# Side-chain replacements in a nanobody against Immunity protein 51

A protein surface that mixes nonpolar and charged side chains poses a chemical problem: a binder must cover the oily groups without stranding the charges away from water or a partner. Immunity protein 51 from Agromyces, possibly represented here by a single domain, presented such a surface.

Target sequence: MAVFDESANDSTSYPPCVLHDARGESGQVFLAFSETAYTTLGALGYPTDGHAMRSFVIAAREHAGLDGEPDNIVYEAEFDQCFLIIDDLAAADTTASVISRAFDDPSTLERIASAATEHSR

Starting nanobody: DVQLVESGGGLVNPGGSLRLSCAASGRISDTDPVGWFRQAPGKEREFVVAIILEYTFHDAVSLEGRFTISRDNAKNTVYLQINSLRPEDTAVYYCASARFKKGSSVRSAGLYDYWGQGTLVTVSS

The predicted pose of the binder on its target:
């Protein structure tokens, strides 16, 4: 057996989000985004780097009436990707649901991306 | 009960490349961070890059593209590929791992419980 065990992921419940449930190991849930998330936003003219995705997620949460940067979520933004490290399943499900619903509705997606652009400024 | 051993350091010319290895013993979950830090003479230890699952975390934008972390589960080894080496990259490079703790940042040295002894990278000036 390799030293590094693999965890299970869920890429189907909240597309384009990918959830990694590590509560049995680290006590946390990791939320990532498929390549489709980045390319869909890019097709709207929104930047496709991880810092821009962080801004998008903050704006999406705020659009839903939530705190964009609550204490139980850590944003890990990189040049080409963004991950969220989330203390509990309820917060992970809520965040993933908000984002997934935004991606299902083009007008909502566009509004959130526009708000995210203003937020980054 | 996790031991980490770095290797692959050495003397290299500016513009060159090195691949550092971090061989692990003991069990590490792919949800546990493995990170690389470095410490230049007279400086504080600084975060370079980390990996959790298949996702990577780099320090500052200036390091993106030159430092690539990867994992080979068959060899129980994490690698740091360093390209386009510069004299300011001269440092002792440390591999570290942890059981990931609630509310901690992968960029913080305080997250990490297990540290290697380091491998020296020297880029001629």
């Amino acid at each position: 057996m390799a030293v590094f065990d693999e965890s299970a992921n869920d890429s189907t419940s909240y597309p384009p989000c990918v959830l990694h449930d590590a509560r049995g190991e680290s006590g946390q849930v990791f939320l990532a985004f498929s390549e489709t998330a980045y390319t869909t936003l890019g097709a709207l003219g929104y930047p496709t780097d991880g810092h821009a995705m962080r801004s998008f997620v903050i704006a999406a949460r705020e659009h839903a009436g939530l705190d964009g940067e609550p204490d139980n979520i850590v944003y890990e933004a990189e040049f080409d990707q963004c991950f969220l490290i989330i203390d509990d399943l309820a917060a992970a499900d809520t965040t993933a649901s908000v984002i997934s619903r935004a991606f299902d509705d083009p007008s909502t997606l566009e509004r959130i991306a526009s708000a995210a652009t203003e937020h980054s400024r | 009960d996790v031991q980490l051993v770095e290797s692959g350091g050495g003397l290299v010319n500016p513009g060159g490349s090195l691949r550092l290895s971090c061989a692990a013993s003991g069990r590490i979950s792919d949800t546990d961070p493995v990170g690389w830090f470095r410490q230049a003479p007279g400086k504080e230890r600084e975060f370079v890059v980390a990996i959790i699952l298949e996702y990577t975390f780099h320090d500052a934008v200036s390091l993106e593209g030159r430092f690539t972390i990867s994992r080979d589960n068959a060899k129980n080894t994490v690698y740091l590929q360093i390209n386009s080496l510069r004299p300011e990259d001269t440092a002792v490079y440390y591999c570290a791992s942890a059981r990931f703790k609630k509310g901690s940042s992968v960029r913080s040295a305080g997250l990490y419980d297990y540290w290697g002894q380091g491998t020296l990278v020297t880029v001629s000036s």

All structures and binding outcomes were computed from models of the complex, not measured. Every replacement was in the nanobody, numbered sequentially rather than by an antibody convention. Each mutant was compared with the parent sequence, the best design up to that point.

## Arginine 27 to glutamine, tyrosine 55 to threonine

Arg27 in CDR1 and Tyr55 in CDR2 had no assignable contacts, because the starting nanobody lacked a reliable docking position. Computed binding went down. The mutant also failed to dock convincingly, leaving no contacts to explain the result.

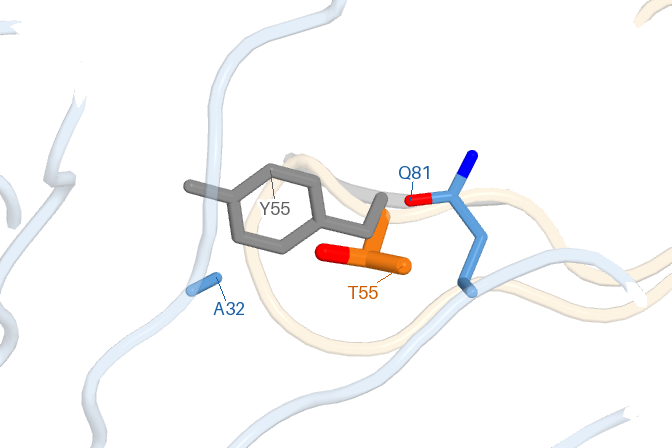
Tyrosine 55 to threonine near target Ala32 and Gln81, with the old side chain gray, the new one orange and target residues blue. Each close-up shows one of several predicted models, with close polar atoms joined by dashes; some don't hold up in repeat predictions, and the text doesn't count them.

## Glycine 103 to leucine

Gly103, in CDR3 of the still undocked parent, offered no side chain. With leucine there, computed binding went up sharply, and this became the parent sequence. A well-defined complex appeared, with Leu103 against target Asn72, Ile73, Val74 and Ile85. Covering this largely nonpolar patch probably anchored the loop.

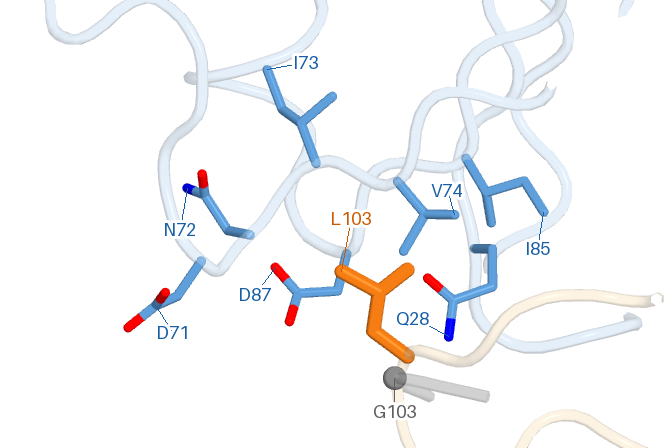
Glycine 103 to leucine beside target Asn72, Ile73, Val74 and Ile85.

## Proline 33 to alanine, lysine 102 to arginine

Pro33 in CDR1 had no persistent contact, and Lys102 in CDR3 grazed target Gln28. Computed binding went down. Neither replacement added a contact of its own, but the nanobody shifted. Its Lys101 reached target Gln28, while its Arg27 and Ser29 left target Glu25 and its Phe100 left target Ser26, suggesting an indirect cost.

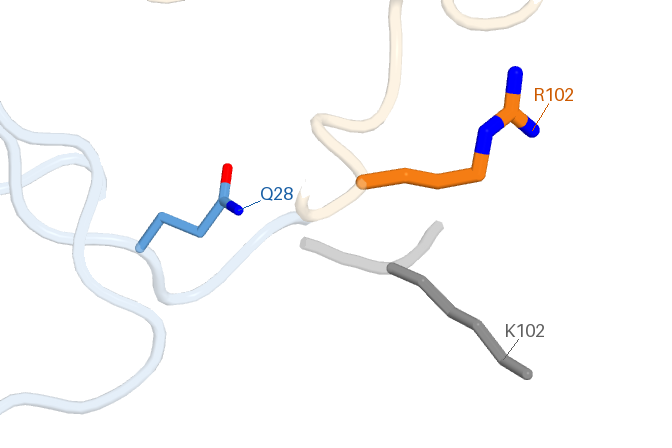
Lysine 102 to arginine beside target Gln28.

## Leucine 103 to threonine, valine 106 to serine

In CDR3, Leu103 covered the nonpolar patch, while Val106 lay against target Glu76 and hydrogen-bonded to it through the backbone. Computed binding went down steeply, and no reliable complex remained. Both new side chains were smaller and more polar, so lost nonpolar packing was a plausible cause.

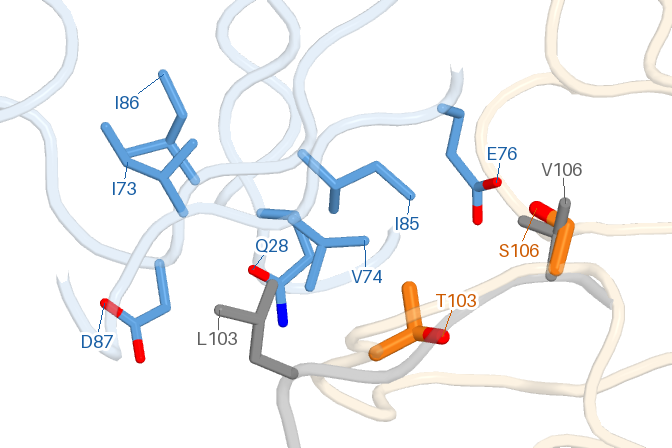
Leucine 103 to threonine and valine 106 to serine, overlaid on the parent complex near target Val74, Glu76 and Ile85.

## Tyrosine 55 to phenylalanine, phenylalanine 100 to proline

Tyr55 hydrogen-bonded to target His20 and packed against it, Ala32, Gln81 and Phe83. Phe100 in CDR3 rested on target Ser26, Gln28, Phe30 and Ile85. The pair sent computed binding far down. Phe55, lacking the hydroxyl, lost target His20, and Pro100 only brushed target Ser26 and Gln28; either loss could have mattered. At target Glu25, a hydrogen bond from nanobody Thr31 replaced the Arg27 salt bridge.

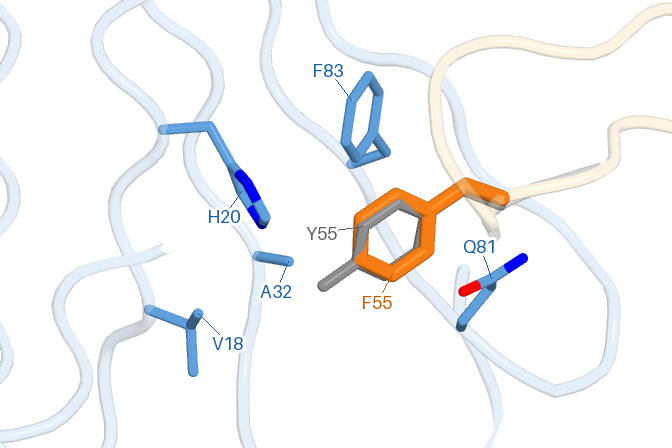
Tyrosine 55 to phenylalanine among target His20, Ala32, Gln81 and Phe83.

## Serine 104 to leucine, arginine 107 to lysine

In CDR3, Ser104 skimmed target Val74 and Ile85, and Arg107 formed salt bridges with target Glu76 and Glu78. Computed binding went up, and both replacements entered the parent sequence. Leu104 lightly touched target Val74, Glu76 and Ile85, while Lys107 kept only the Glu78 bridge. Nanobody Arg27 and Phe100 lost their contacts with target Glu25 and Ser26, respectively. The contacts did not explain the gain.

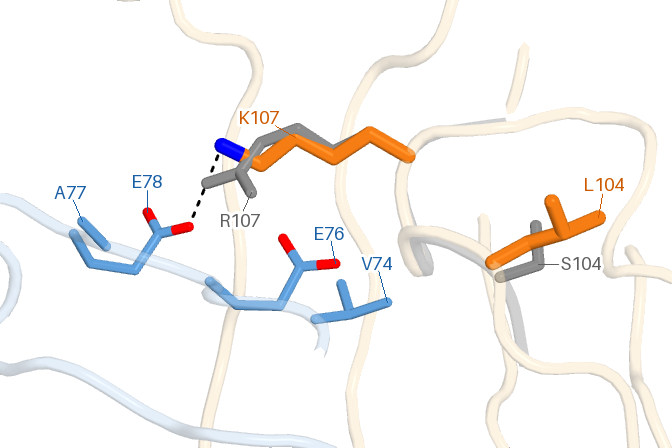
Serine 104 to leucine and arginine 107 to lysine near target Val74, Glu76 and Glu78.

## Leucine 53 to isoleucine, leucine 103 to valine

Leu53 in CDR2 lay on target His20, and Leu103 on target Asn72, Val74 and Ile85. Computed binding went down by a wide margin. Ile53 kept its contact, but Val103 traded target Ile85 for Asp87, perhaps being too short to span the patch. The nanobody also shifted, bringing CDR1 against target Phe4 and Asp5.

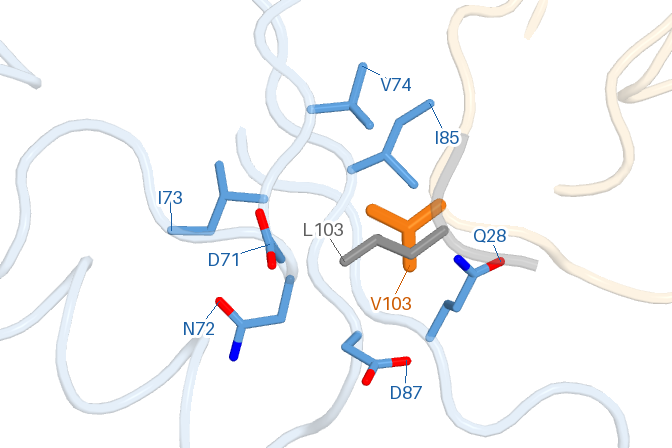
Leucine 103 to valine near target Asn72, Val74, Ile85 and Asp87.

## Isoleucine 52 to aspartate, leucine 103 to tyrosine

Ile52 in CDR2 packed against target Phe30 and Phe83, and Leu103 occupied its usual patch. Computed binding went down heavily, with no dependable docking. Aspartate would be costly to bury against aromatic rings, and tyrosine may have been too bulky, but their effects were not separated.

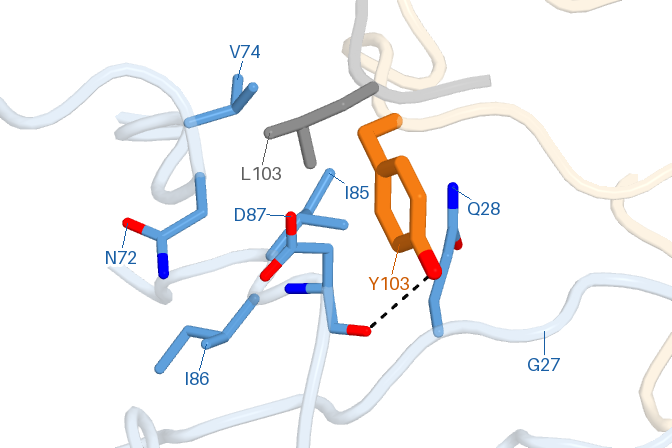
Leucine 103 to tyrosine near target Asn72, Val74 and Ile85.

## Leucine 53 to valine, serine 105 to isoleucine

Leu53 touched target His20, while Ser105 in CDR3 hydrogen-bonded to target Glu76. Computed binding went far down, and the complex became uncertain. Isoleucine had no hydroxyl to offer the carboxylate, and valine had less reach than leucine, so either could have contributed.

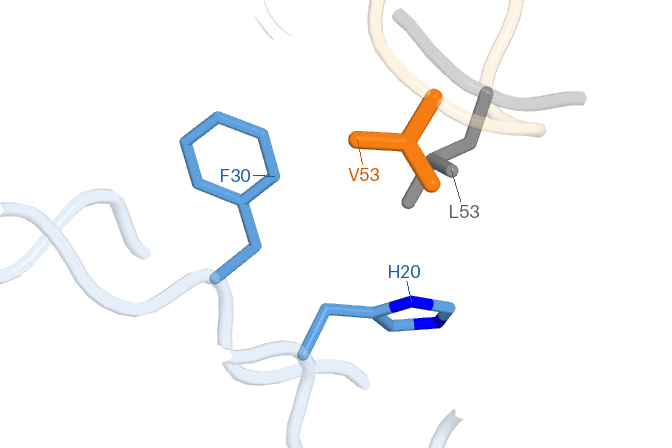
Leucine 53 to valine beside target His20 and Phe30.

## Phenylalanine 57 to alanine, serine 105 to threonine

Phe57 in CDR2 spread across target Glu76, Glu78 and Phe83, and Ser105 bonded to that same Glu76. A large drop in computed binding followed. Thr105 preserved the hydrogen bond, but Ala57 only grazed target Glu78. The nanobody moved, and Tyr55 stopped packing on target His20. Losing the ring was a likely cause, though threonine may have contributed.

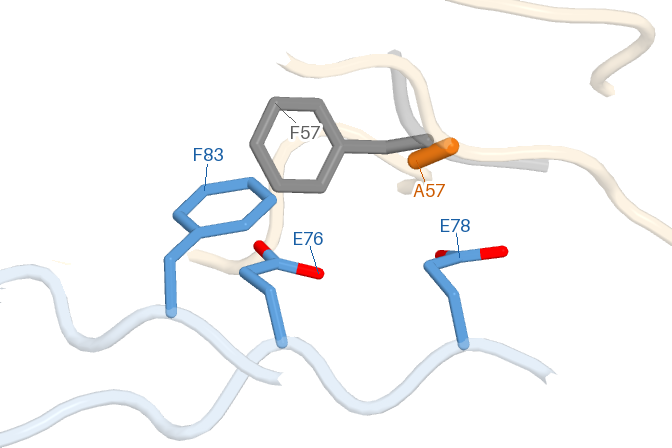
Phenylalanine 57 to alanine near target Glu76, Glu78 and Phe83.

## Aspartate 32 to tyrosine, phenylalanine 57 to glycine

Asp32 in CDR1 had no lasting contact, whereas Phe57 covered target Glu76, Glu78 and Phe83. Computed binding went down drastically, and no credible complex formed. This again suggested a need for the ring at 57, although Tyr32 was not tested alone.

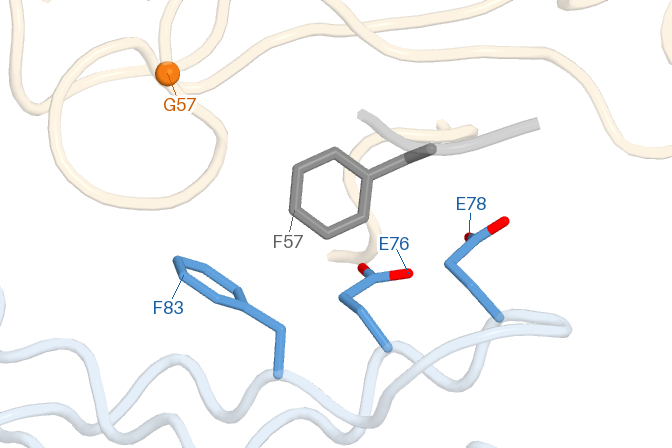
Phenylalanine 57 to glycine, overlaid on the parent complex near target Glu76, Glu78 and Phe83.

## Proline 33 to alanine, phenylalanine 100 to proline

Pro33 still made no regular contact, and Phe100 now only skimmed target Ser26. Computed binding went up, giving a new parent sequence. Ala33 stayed off the target, while Pro100 packed on target Ala22 and made a backbone hydrogen bond to target Ser26. Framework Leu63 also reached target Phe79.

Each replacement had previously appeared in a losing pair. In this parent, Phe100 had little packing to surrender and Tyr55 kept its hydroxyl, which might explain the difference.

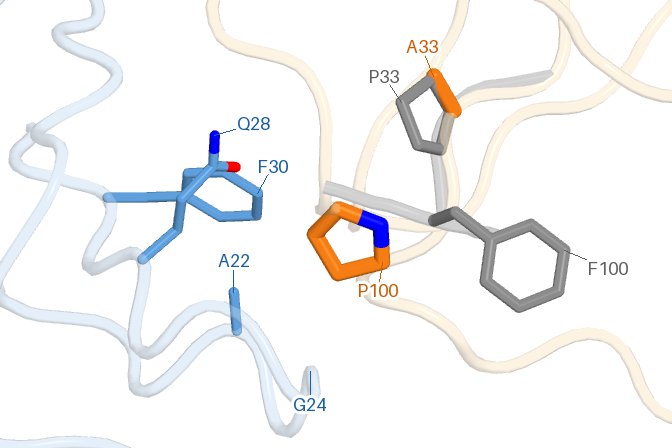
Phenylalanine 100 to proline and proline 33 to alanine, superimposed near target Ala22, Gly24, Gln28 and Phe30.

## Proline 100 to isoleucine, serine 105 to valine

Pro100 held target Ala22 and Ser26, and Ser105 bonded to target Glu76. Computed binding went down severely, leaving no trustworthy docking. Removing both proline's backbone constraint and serine's hydroxyl may have unsettled CDR3.

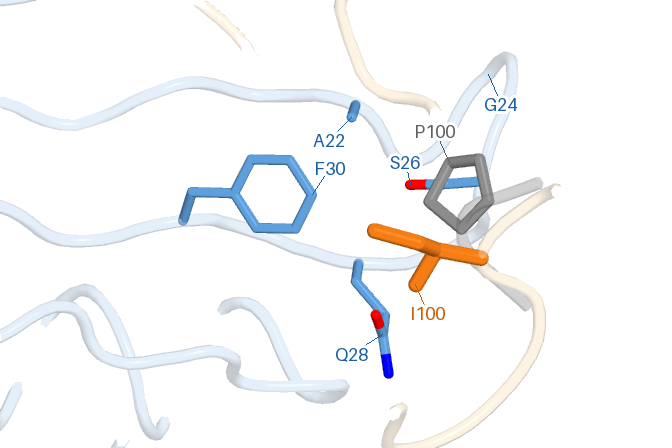
Proline 100 to isoleucine near target Ala22, Ser26 and Phe30.

## Threonine 31 to isoleucine, serine 105 to threonine

Thr31 in CDR1 packed on target Ala22 and Phe30 and hydrogen-bonded to the Ala22 backbone; Ser105 bonded to target Glu76. Computed binding again went far down. Ile31 kept the packing and added target Glu25, but could not make the hydrogen bond. Thr105 touched target Glu76 without bonding, and Pro100 lost both its contacts. Extra packing apparently could not offset these losses.

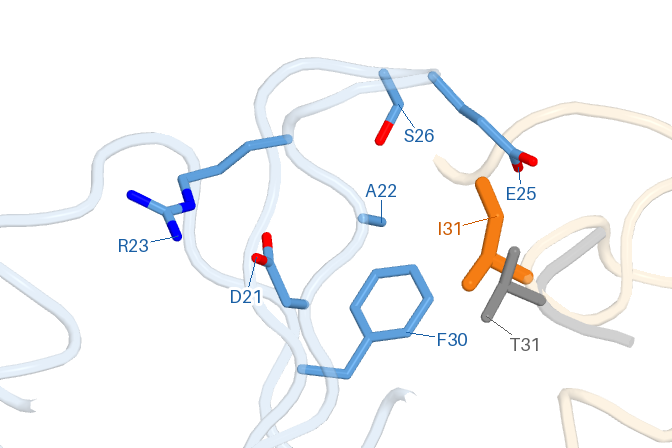
Threonine 31 to isoleucine near target Ala22, Glu25 and Phe30.

## Leucine 103 to alanine

Leu103 lay against target Asn72, Val74, Ile85 and Asp87. This replacement alone drove computed binding steeply down. Ala103 packed only on target Val74, with a backbone hydrogen bond to target Asp87. The nanobody shifted, and Tyr55 lost its packing on target Gln81. A methyl group was probably too small to anchor the loop.

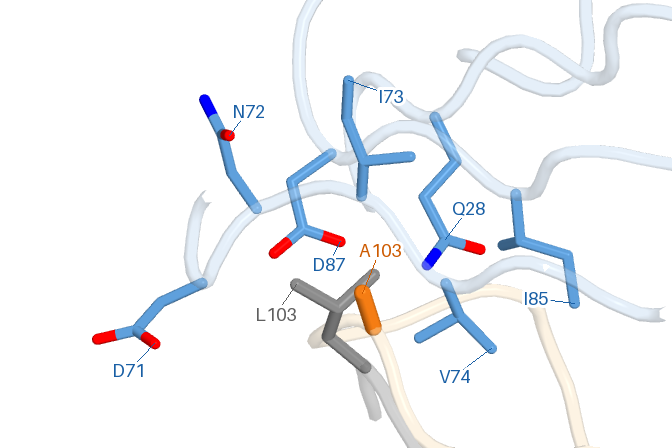
Leucine 103 to alanine near target Asn72, Val74, Ile85 and Asp87.

## Leucine 104 to isoleucine

Leu104 made only glancing contact with target Val74, Glu76 and Ile85. With its isomer, computed binding went down greatly. Ile104 had no stable contact, but so small a loss hardly explained the drop. Branching next to the backbone may have disturbed the loop.

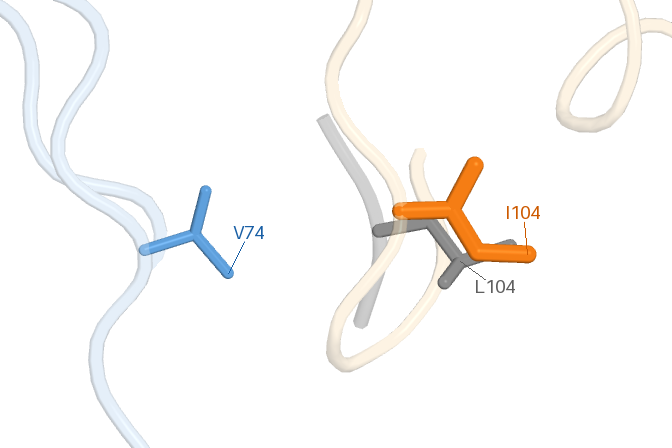
Leucine 104 to isoleucine beside target Val74.

## What the target wanted

The best design carried Ala33, Pro100, Leu103, Leu104 and Lys107. It had a confidently modelled interface and far better computed binding than the start.

Final nanobody: DVQLVESGGGLVNPGGSLRLSCAASGRISDTDAVGWFRQAPGKEREFVVAIILEYTFHDAVSLEGRFTISRDNAKNTVYLQINSLRPEDTAVYYCASARPKKLLSVKSAGLYDYWGQGTLVTVSS

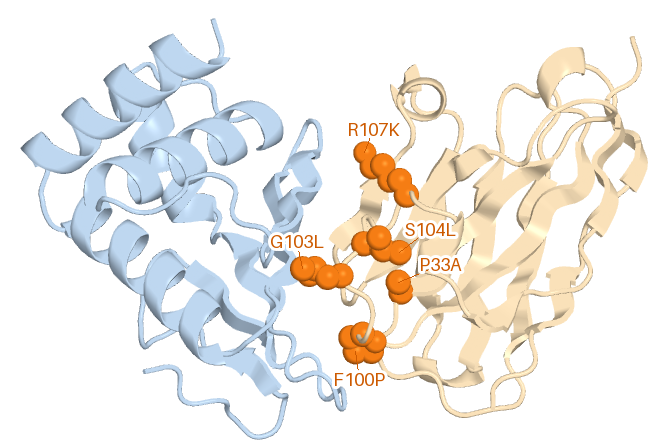
The final complex, with the target pale blue, the nanobody pale orange and side chains that differ from the start as orange spheres.

The predictions most clearly favored leucine at nanobody position 103, spanning target Val74 and Ile85, and leucine over isoleucine at 104. Evidence elsewhere came from paired replacements and was less certain. It favored nonpolar Ile52 and aromatic Phe57 over target Phe83, Leu53 against target His20, and Pro100 beside target Ala22. Hydroxyls on Thr31, Tyr55 and Ser105 suited the target's Ala22 backbone, His20 and Glu76, respectively, while Lys107 paired with target Glu78.

The predictions argued against shrinking 103 or 57, placing charge at 52, and removing those hydroxyls. Every mutant that introduced a beta-branched side chain at 53, 103, 104 or 105 also fared much worse, so even conservative replacements there were best avoided.